An arginine on a strand, with a second arginine right beside it, marked the site we are going to look at. It belonged to an RNA 2',3'-cyclic phosphodiesterase from Bacillales, and the binder facing it was a nanobody.

Here is the target: MISPEKATETPSNAQTSSEMYRLFVGIQLPPDIQRELEKWKGSLQKVLPFQKWTHPQDVHVTLSFLGDASAETANALAIELRQLAAATLPLTLHAEGLGVFGPPAAPSILWAGVAGDLDALAALQREVAGACARHGFPAEARAYRPHLTLARRYRTAAGPFSRAALAVGAPSGGWPVWRVEDIVLYRSHLGRQPAYEPLGVFPFREK

And here is the starting nanobody: QVQLVESGGGLVQPGRSLRLSCAASGYRVYRDYMAWYRQAPGKQRELVASIYWDGDIDYADSVKGRFTISRDNGKNTVYLQMNSLKPEDTAVYYCNVEEPDYWGQGTQVTVSS

In silico complex, binder last:
Amino acid sequence: MISPEKATETPSNAQTSSEMYRLFVGIQLPPDIQRELEKWKGSLQKVLPFQKWTHPQDVHVTLSFLGDASAETANALAIELRQLAAATLPLTLHAEGLGVFGPPAAPSILWAGVAGDLDALAALQREVAGACARHGFPAEARAYRPHLTLARRYRTAAGPFSRAALAVGAPSGGWPVWRVEDIVLYRSHLGRQPAYEPLGVFPFREK
Amino acid sequence: QVQLVESGGGLVQPGRSLRLSCAASGYRVYRDYMAWYRQAPGKQRELVASIYWDGDIDYADSVKGRFTISRDNGKNTVYLQMNSLKPEDTAVYYCNVEEPDYWGQGTQVTVSS
């Protein structure tokens, strides 16, 4: 019998075994952008019958996945991420376009593309991946493809997915644009909404 | 390069169990999305179970309560525990990752008396 991977919720202390956290590093969206996405989500849900829509506070651009890590590892990584962020200048991103991953008739992921300062974003991602690798989380071999996950699991009861449904257009106010001024070390909580807890927010250099 | 290798299929009697494994290389099973699909002869490939990096899990209605998806990050492997197997579960089972869209070669599961 194969046991499911455990989710750990309790912080470790001196009397117990180390708690394991499910971690990733990402770029958060400002509250005003979250509100714009929430409005747009209502429009998308009318024409894109996906089963699970990402909570507005959980929408993010991923920089690196870590998987399971001890609190000790999380703390050590946080120190390096703060130093890395302090040497990073703010950058500007915007959402652009819609796409899907997974089987054509039943996609598993609905996403919005990311555009803007992509060279700076790629450089940031490489530095974050490097920091993660130094703490035992080797980088993926695949090319970095930034995106914003909006929903999961297309509902096949609504009929097979058609890419024509992606032509719903941009939000009424245009694609959201925001300034990226920090990176975040997130802990994921199974079964919670919003699911992602910021364990540390690491500000960029001000200019 | 991403490679996905399924194993654990076979011929079993109804009511028995099998455990399928999907060993990944060049991809971390906890990163994004891992899924099991199946395809019976003459039918379209259908989702059986999926697990996301954050632990979110979904099952097809036809297997809910009988099948369990799980992963072992240390072995970089995703499992499908299949209990109470029925002849209707006979199919080639594939594991899949989302970006880029990679599939294994599949493993045959045959449930017959």
């Amino acid at each position: 019998m194969i046991s499911p991977e455990k989710a750990t919720e309790t912080p470790s202390n001196a009397q117990t075994s180390s708690e394991m956290y499910r971690l990733f590093v990402g770029i958060q969206l400002p509250p005003d952008i979250q509100r714009e996405l929430e409005k747009w989500k209502g429009s998308l849900q009318k024409v894109l019958p996906f089963q699970k829509w990402t909570h507005p506070q959980d929408v993010h651009v991923t920089l690196s996945f870590l998987g399971d890590a001890s609190a000790e590892t999380a703390n050590a990584l946080a120190i390096e991420l703060r130093q890395l962020a302090a040497a990073t200048l703010p950058l500007t991103l915007h959402a652009e376009g819609l796409g899907v991953f997974g089987p054509p008739a039943a996609p598993s992921i609905l996403w919005a593309g990311v555009a803007g300062d992509l060279d700076a974003l790629a450089a940031l991602q490489r530095e974050v991946a490097g920091a993660c690798a130094r703490h035992g989380f080797p980088a993926e071999a695949r090319a970095y493809r930034p995106h914003l996950t909006l929903a999961r699991r297309y509902r096949t009861a609504a009929g097979p997915f058609s890419r024509a449904a992606l032509a719903v257009g941009a939000p009424s106010g245009g694609w959201p644009v925001w300034r990226v001024e920090d990176i975040v070390l997130y802990r994921s909580h199974l079964g919670r909404q919003p699911a992602y807890e910021p364990l540390g927010v690491f500000p960029f250099r001000e200019k | 390069q991403v490679q996905l290798v399924e194993s654990g299929g076979g011929l079993v009697q109804p009511g028995r169990s099998l455990r399928l494994s999907c060993a990944a290389s060049g991809y971390r099973v906890y990163r994004d999305y891992m899924a099991w699909y199946r395809q019976a002869p003459g039918k379209q490939r259908e989702l059986v179970a999926s697990i996301y990096w954050d632990g979110d899990i979904d099952y097809a209605d036809s297997v809910k309560g009988r099948f369990t998806i799980s992963r072992d990050n240390g072995k970089n492997t995703v499992y499908l525990q299949m209990n109470s197997l029925k002849p209707e579960d006979t199919a080639v089972y594939y594991c899949n990752v989302e970006e880029p869209d990679y599939w294994g070669q599949g493993t045959q599961v045959t449930v017959s008396s």

That arginine was the target's R152, with residues numbered sequentially along each chain rather than by an antibody scheme. Every structure and outcome you will meet was computed, not measured.

## Trial 1: W53Q

We begin in the binder's CDR2 with W53Q. The tryptophan lay against the target's F24, F65 and Y196. Replacing it was predicted to boost binding greatly, and the mutation was kept.

Glutamine retained only F65, but the nanobody shifted, and its R31 reached the target's R142 and the backbone of A143. Perhaps the bulky ring had prevented a better overall fit.

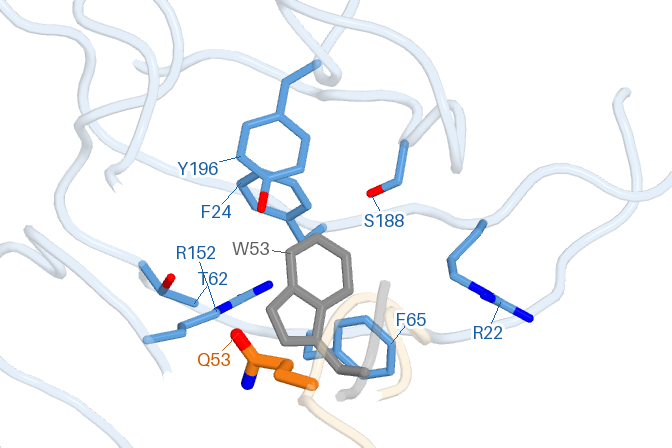
W53Q, with the old side chain gray, the new one orange, and target residues including F24, F65 and Y196 blue. In every panel, a dashed line is a polar contact in that particular model; the text counts only contacts that most of the models share.

## Trial 2: Y52D

Next door, Y52D replaced a tyrosine that rested on the target's I109 and R152. Predicted binding diminished sharply, and the nanobody could no longer be placed reliably. You might expect an acid to suit an arginine, but losing the ring's broad surface probably cost more.

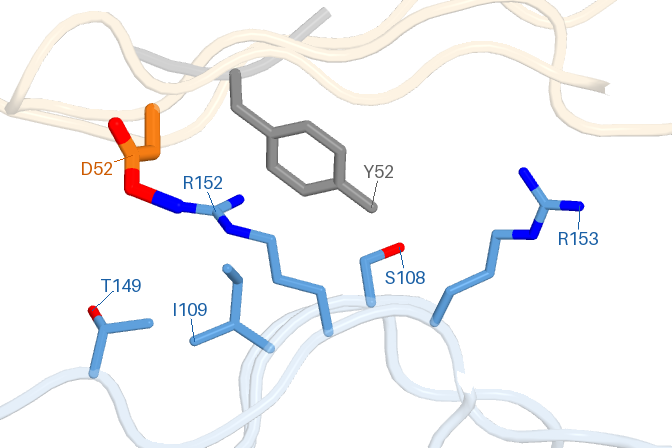
Y52D beside the target's S108, I109 and R152.

## Trial 3: Y59V and Y102K

This trial paired Y59V in CDR2 with Y102K in CDR3. The backbone of Y59 hydrogen-bonded to the target's R153, while Y102 grazed its R142. Together the mutations were predicted to diminish binding greatly.

Valine kept the backbone bond and lysine found no lasting partner. The nanobody moved, and its R28 lost the target's E140. That may have contributed, though we cannot say which mutation was responsible.

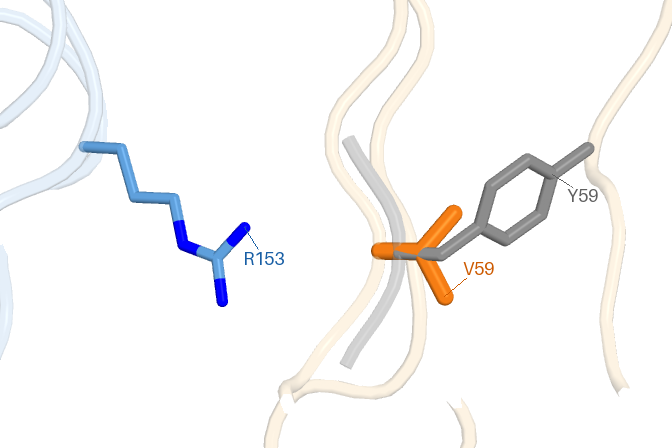
Y59V with the target's R153.

## Trial 4: D56N

D56N made an amide of the CDR2 aspartate that formed salt bridges with the target's K52 and R152. The result was severely diminished predicted binding, with no dependable placement of the nanobody. Asparagine is nearly the same size, so the missing charge was the likely cause.

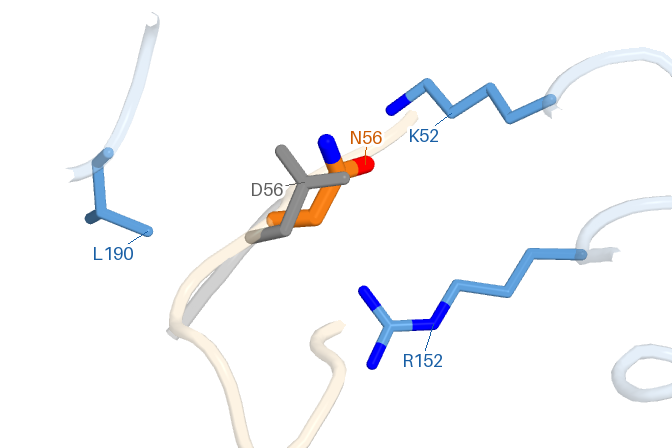
D56N laid onto the earlier design's pose, near the target's K52, R152 and L190.

## Trial 5: G26R

Now over to CDR1, where G26R replaced a glycine that brushed the target's E140 and R142. This was predicted to diminish binding. The arginine only skimmed R142, and the binder's V2 and R31 lost contacts with that residue. Possibly the loop needed glycine's flexibility.

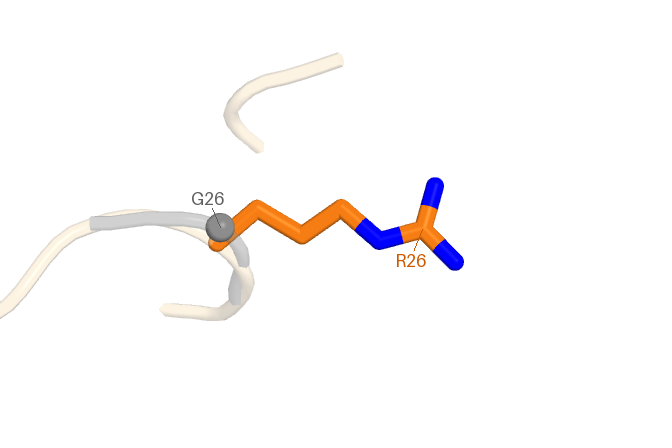
G26R, with no target residue near enough to draw.

## Trial 6: D32Y and E98D

D32Y in CDR1 came with E98D in CDR3. D32 touched the target's F101, while E98 formed salt bridges with its R142 and R145 and a backbone bond with its G102. The pair was predicted to boost binding, and both joined W53Q in the best design so far.

In a shifted pose, Y32 hydrogen-bonded to the target's E140 and R142. D98 kept the G102 bond, met F101 and hydrogen-bonded to the target's S108. The two positions had roughly traded partners, plausibly to suit their new lengths, so neither earned the credit alone.

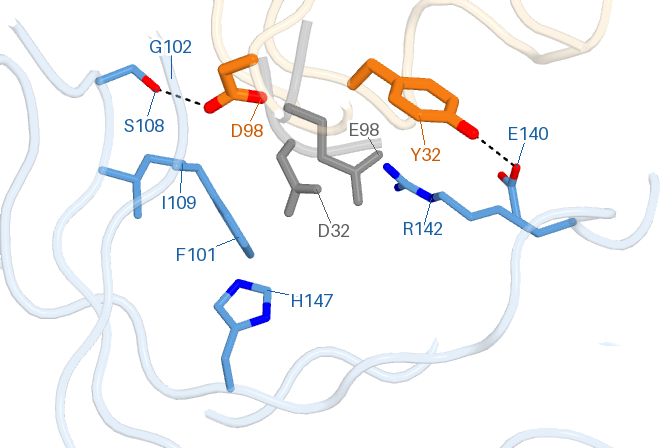
D32Y and E98D among the target's F101, G102, S108, E140 and R142.

## Trial 7: D101Y

Further along CDR3, D101Y changed an aspartate that touched the target's G102. Predicted binding got a boost, and this mutation was carried forward too. The tyrosine spread across the target's G102, P103 and P104. Prolines offer good surfaces for aromatic rings, which probably explained the gain.

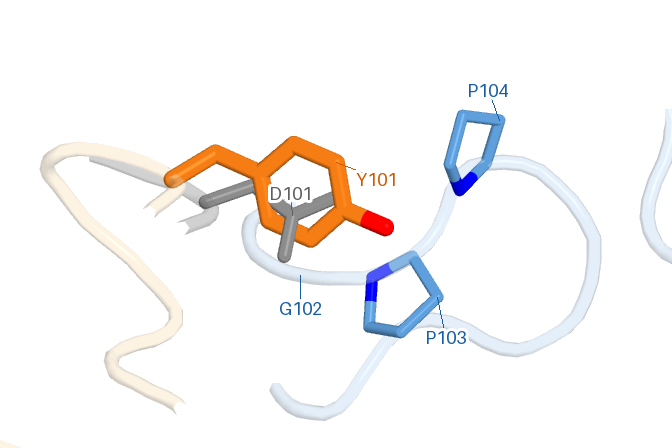
D101Y alongside the target's G102, P103 and P104.

## Trial 8: Y30W and Y52F

Then came two aromatic swaps, Y30W in CDR1 and Y52F in CDR2. Y30 lay along the target's F65, L66 and G67, and Y52 hydrogen-bonded to its S108 backbone while touching I109 and R152. The combination was predicted to diminish binding.

Tryptophan kept only G67, and phenylalanine held I109 and R152 without the hydrogen bond. This trial alone could not separate those losses.

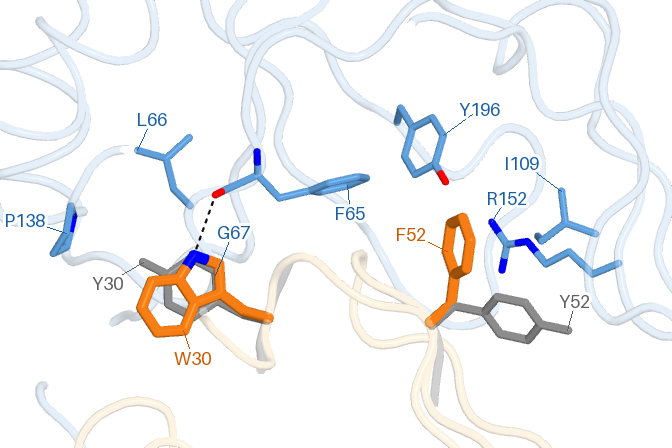
Y30W and Y52F with the target's F65, L66, G67, I109 and R152.

## Trial 9: Y27R

In CDR1, Y27R replaced a tyrosine in glancing contact with the target's E140. Modelled binding diminished. The new arginine sat near the target's R142, so repulsion between positive charges was a reasonable suspect.

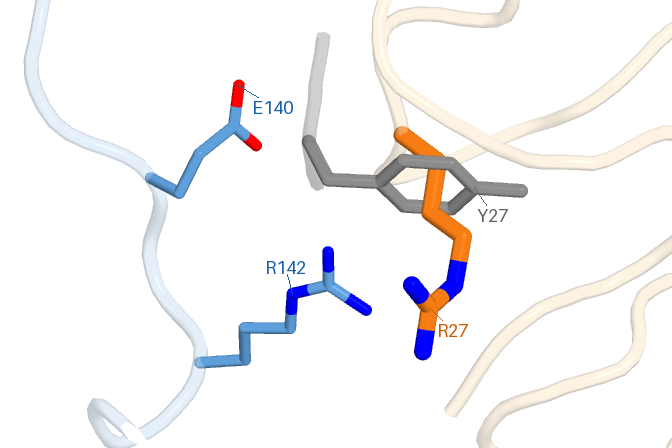
Y27R near the target's E140 and R142.

## Trial 10: Y30V and Y52Q

Y30V and Y52Q revisited the tyrosines on the target's F65 strand and on its I109 and R152. These mutations were predicted to diminish binding steeply.

Valine scarcely reached the strand, and glutamine kept R152 but lost I109 and S108. Neither seemed to cover the surface as a ring had, though their separate costs were unknown.

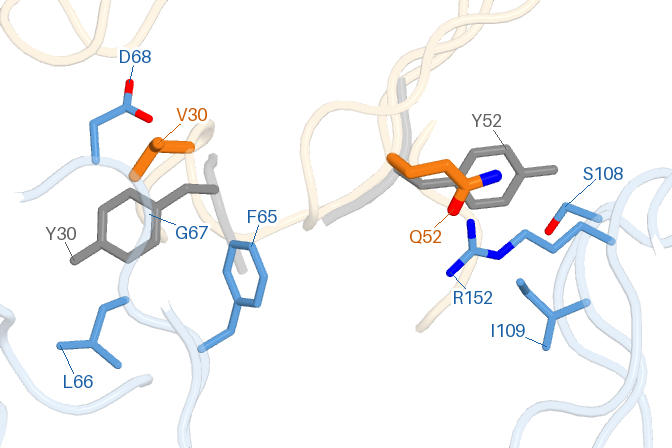
Y30V and Y52Q amid the target's F65, L66, G67, I109 and R152.

## Trial 11: R31S

What about R31S? By now this CDR1 arginine formed a salt bridge with the target's E140 and hydrogen bonds to its backbone at F65, F137 and P138. Predicted binding was essentially unchanged, and the best design so far kept its arginine.

Serine touched E140, and both its backbone and that of the binder's E99 bonded to the target's R142. Those contacts may have offset the losses.

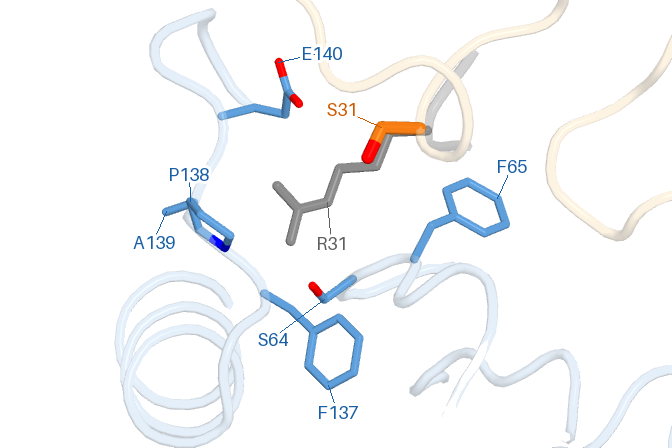
R31S with the target's F65, F137, P138 and E140.

## Trial 12: Y33M and D54E

Here Y33M in CDR1 accompanied D54E in CDR2. Y33 touched the target's S108, while D54 paired with its R152 and hydrogen-bonded to its S188 and Y196. The prediction was for diminished binding.

Methionine still touched S108. Glutamate kept R152 and S188, reached the target's F24 and F65, and exchanged the Y196 hydrogen bond for one to the target's H60. These contacts did not readily explain the decline.

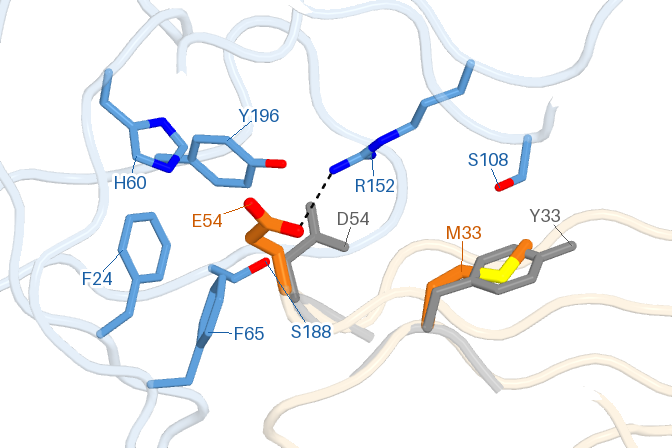
Y33M and D54E among the target's F24, H60, S108, R152 and Y196.

## Trial 13: Y30H

Y30H put a smaller ring where tyrosine met the target's F65, L66 and G67. It was predicted to diminish binding. Histidine merely grazed L66, and the nanobody shifted, losing hydrogen bonds to the target's E140, R142 and S188. Tyrosine's fit may have steadied the wider interface.

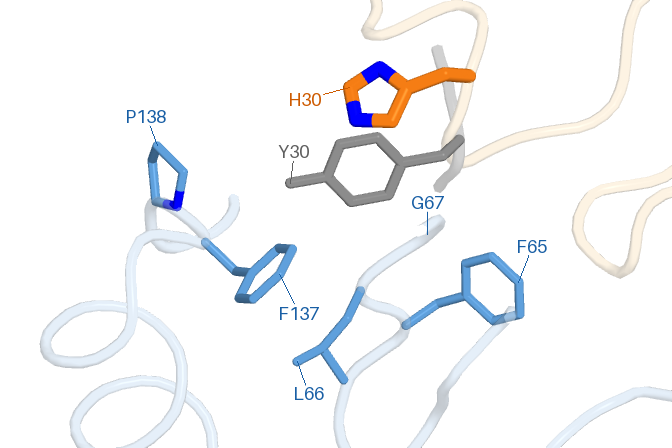
Y30H beside the target's F65, L66 and G67.

## Trial 14: Y52F

On its own, Y52F took the hydroxyl off the tyrosine that contacted the target's S108, I109 and R152. Predicted binding held about level, and tyrosine stayed.

The S108 bond disappeared while the ring contacts remained, suggesting that the ring mattered most. That also pointed to Y30W as the likely liability in trial 8.

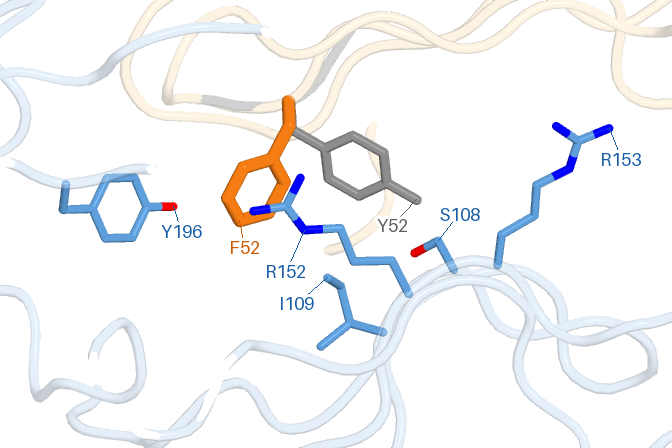
Y52F near the target's S108, I109 and R152.

## Trial 15: Y27K and Y59M

Y27K in CDR1 was combined with Y59M in CDR2. Y27 brushed the target's E140, and the backbone of Y59 bonded to its R153. Binding was predicted to diminish greatly.

Lysine still brushed E140, but methionine lost the R153 bond, and the binder's Y52 let go of the target's S108 and I109. CDR2 may have been unsettled, although neither mutation was tried alone.

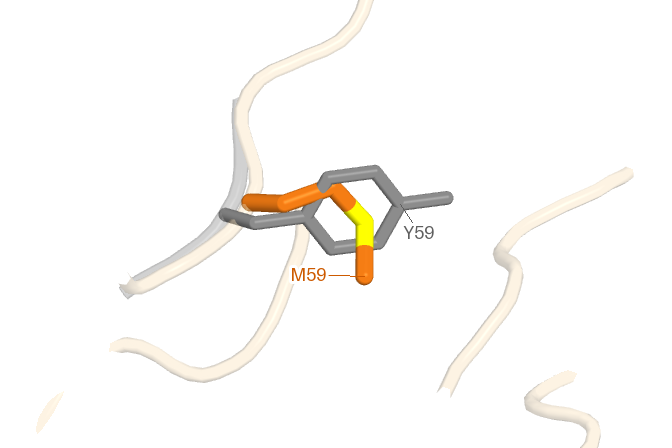
Y59M, with no target residue close enough to show.

## What the predictions favored

The best design overall carried W53Q, D32Y, E98D and D101Y. Together they were predicted to boost binding greatly over the start, with a confidently modelled interface.

Here is its sequence: QVQLVESGGGLVQPGRSLRLSCAASGYRVYRYYMAWYRQAPGKQRELVASIYQDGDIDYADSVKGRFTISRDNGKNTVYLQMNSLKPEDTAVYYCNVDEPYYWGQGTQVTVSS

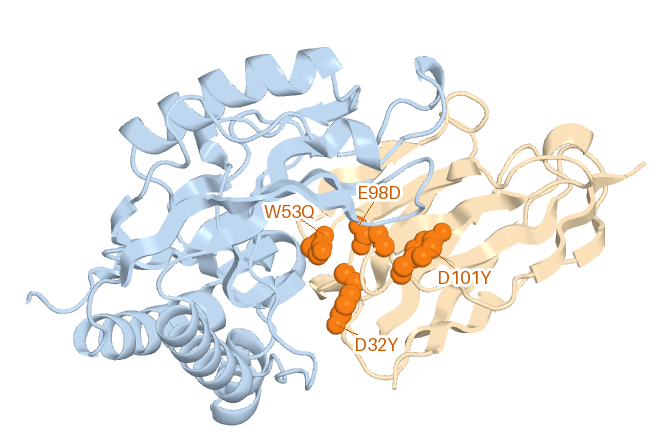
The whole final complex, with the target pale blue, the binder pale orange and side chains that differ from the start as orange spheres.

So what did this target want? In the binder's CDR2, the predictions favored aspartates at 54 and 56 facing the target's R152, an aromatic ring at 52, and glutamine over tryptophan at 53. In CDR1 they favored tyrosine at 30 along the target's F65 strand, while 31 tolerated serine. Tyrosine at 32 and aspartate at 98 were favored as a pair, and tyrosine at 101 suited the target's prolines.

As for what to avoid, the predictions went against neutralizing the binder's D56, removing the ring at 52 or resizing the side chain at 30. They also disfavored positive charge at 26 or 27, near the target's R142, and, on the evidence of paired mutations only, replacing the binder's Y59.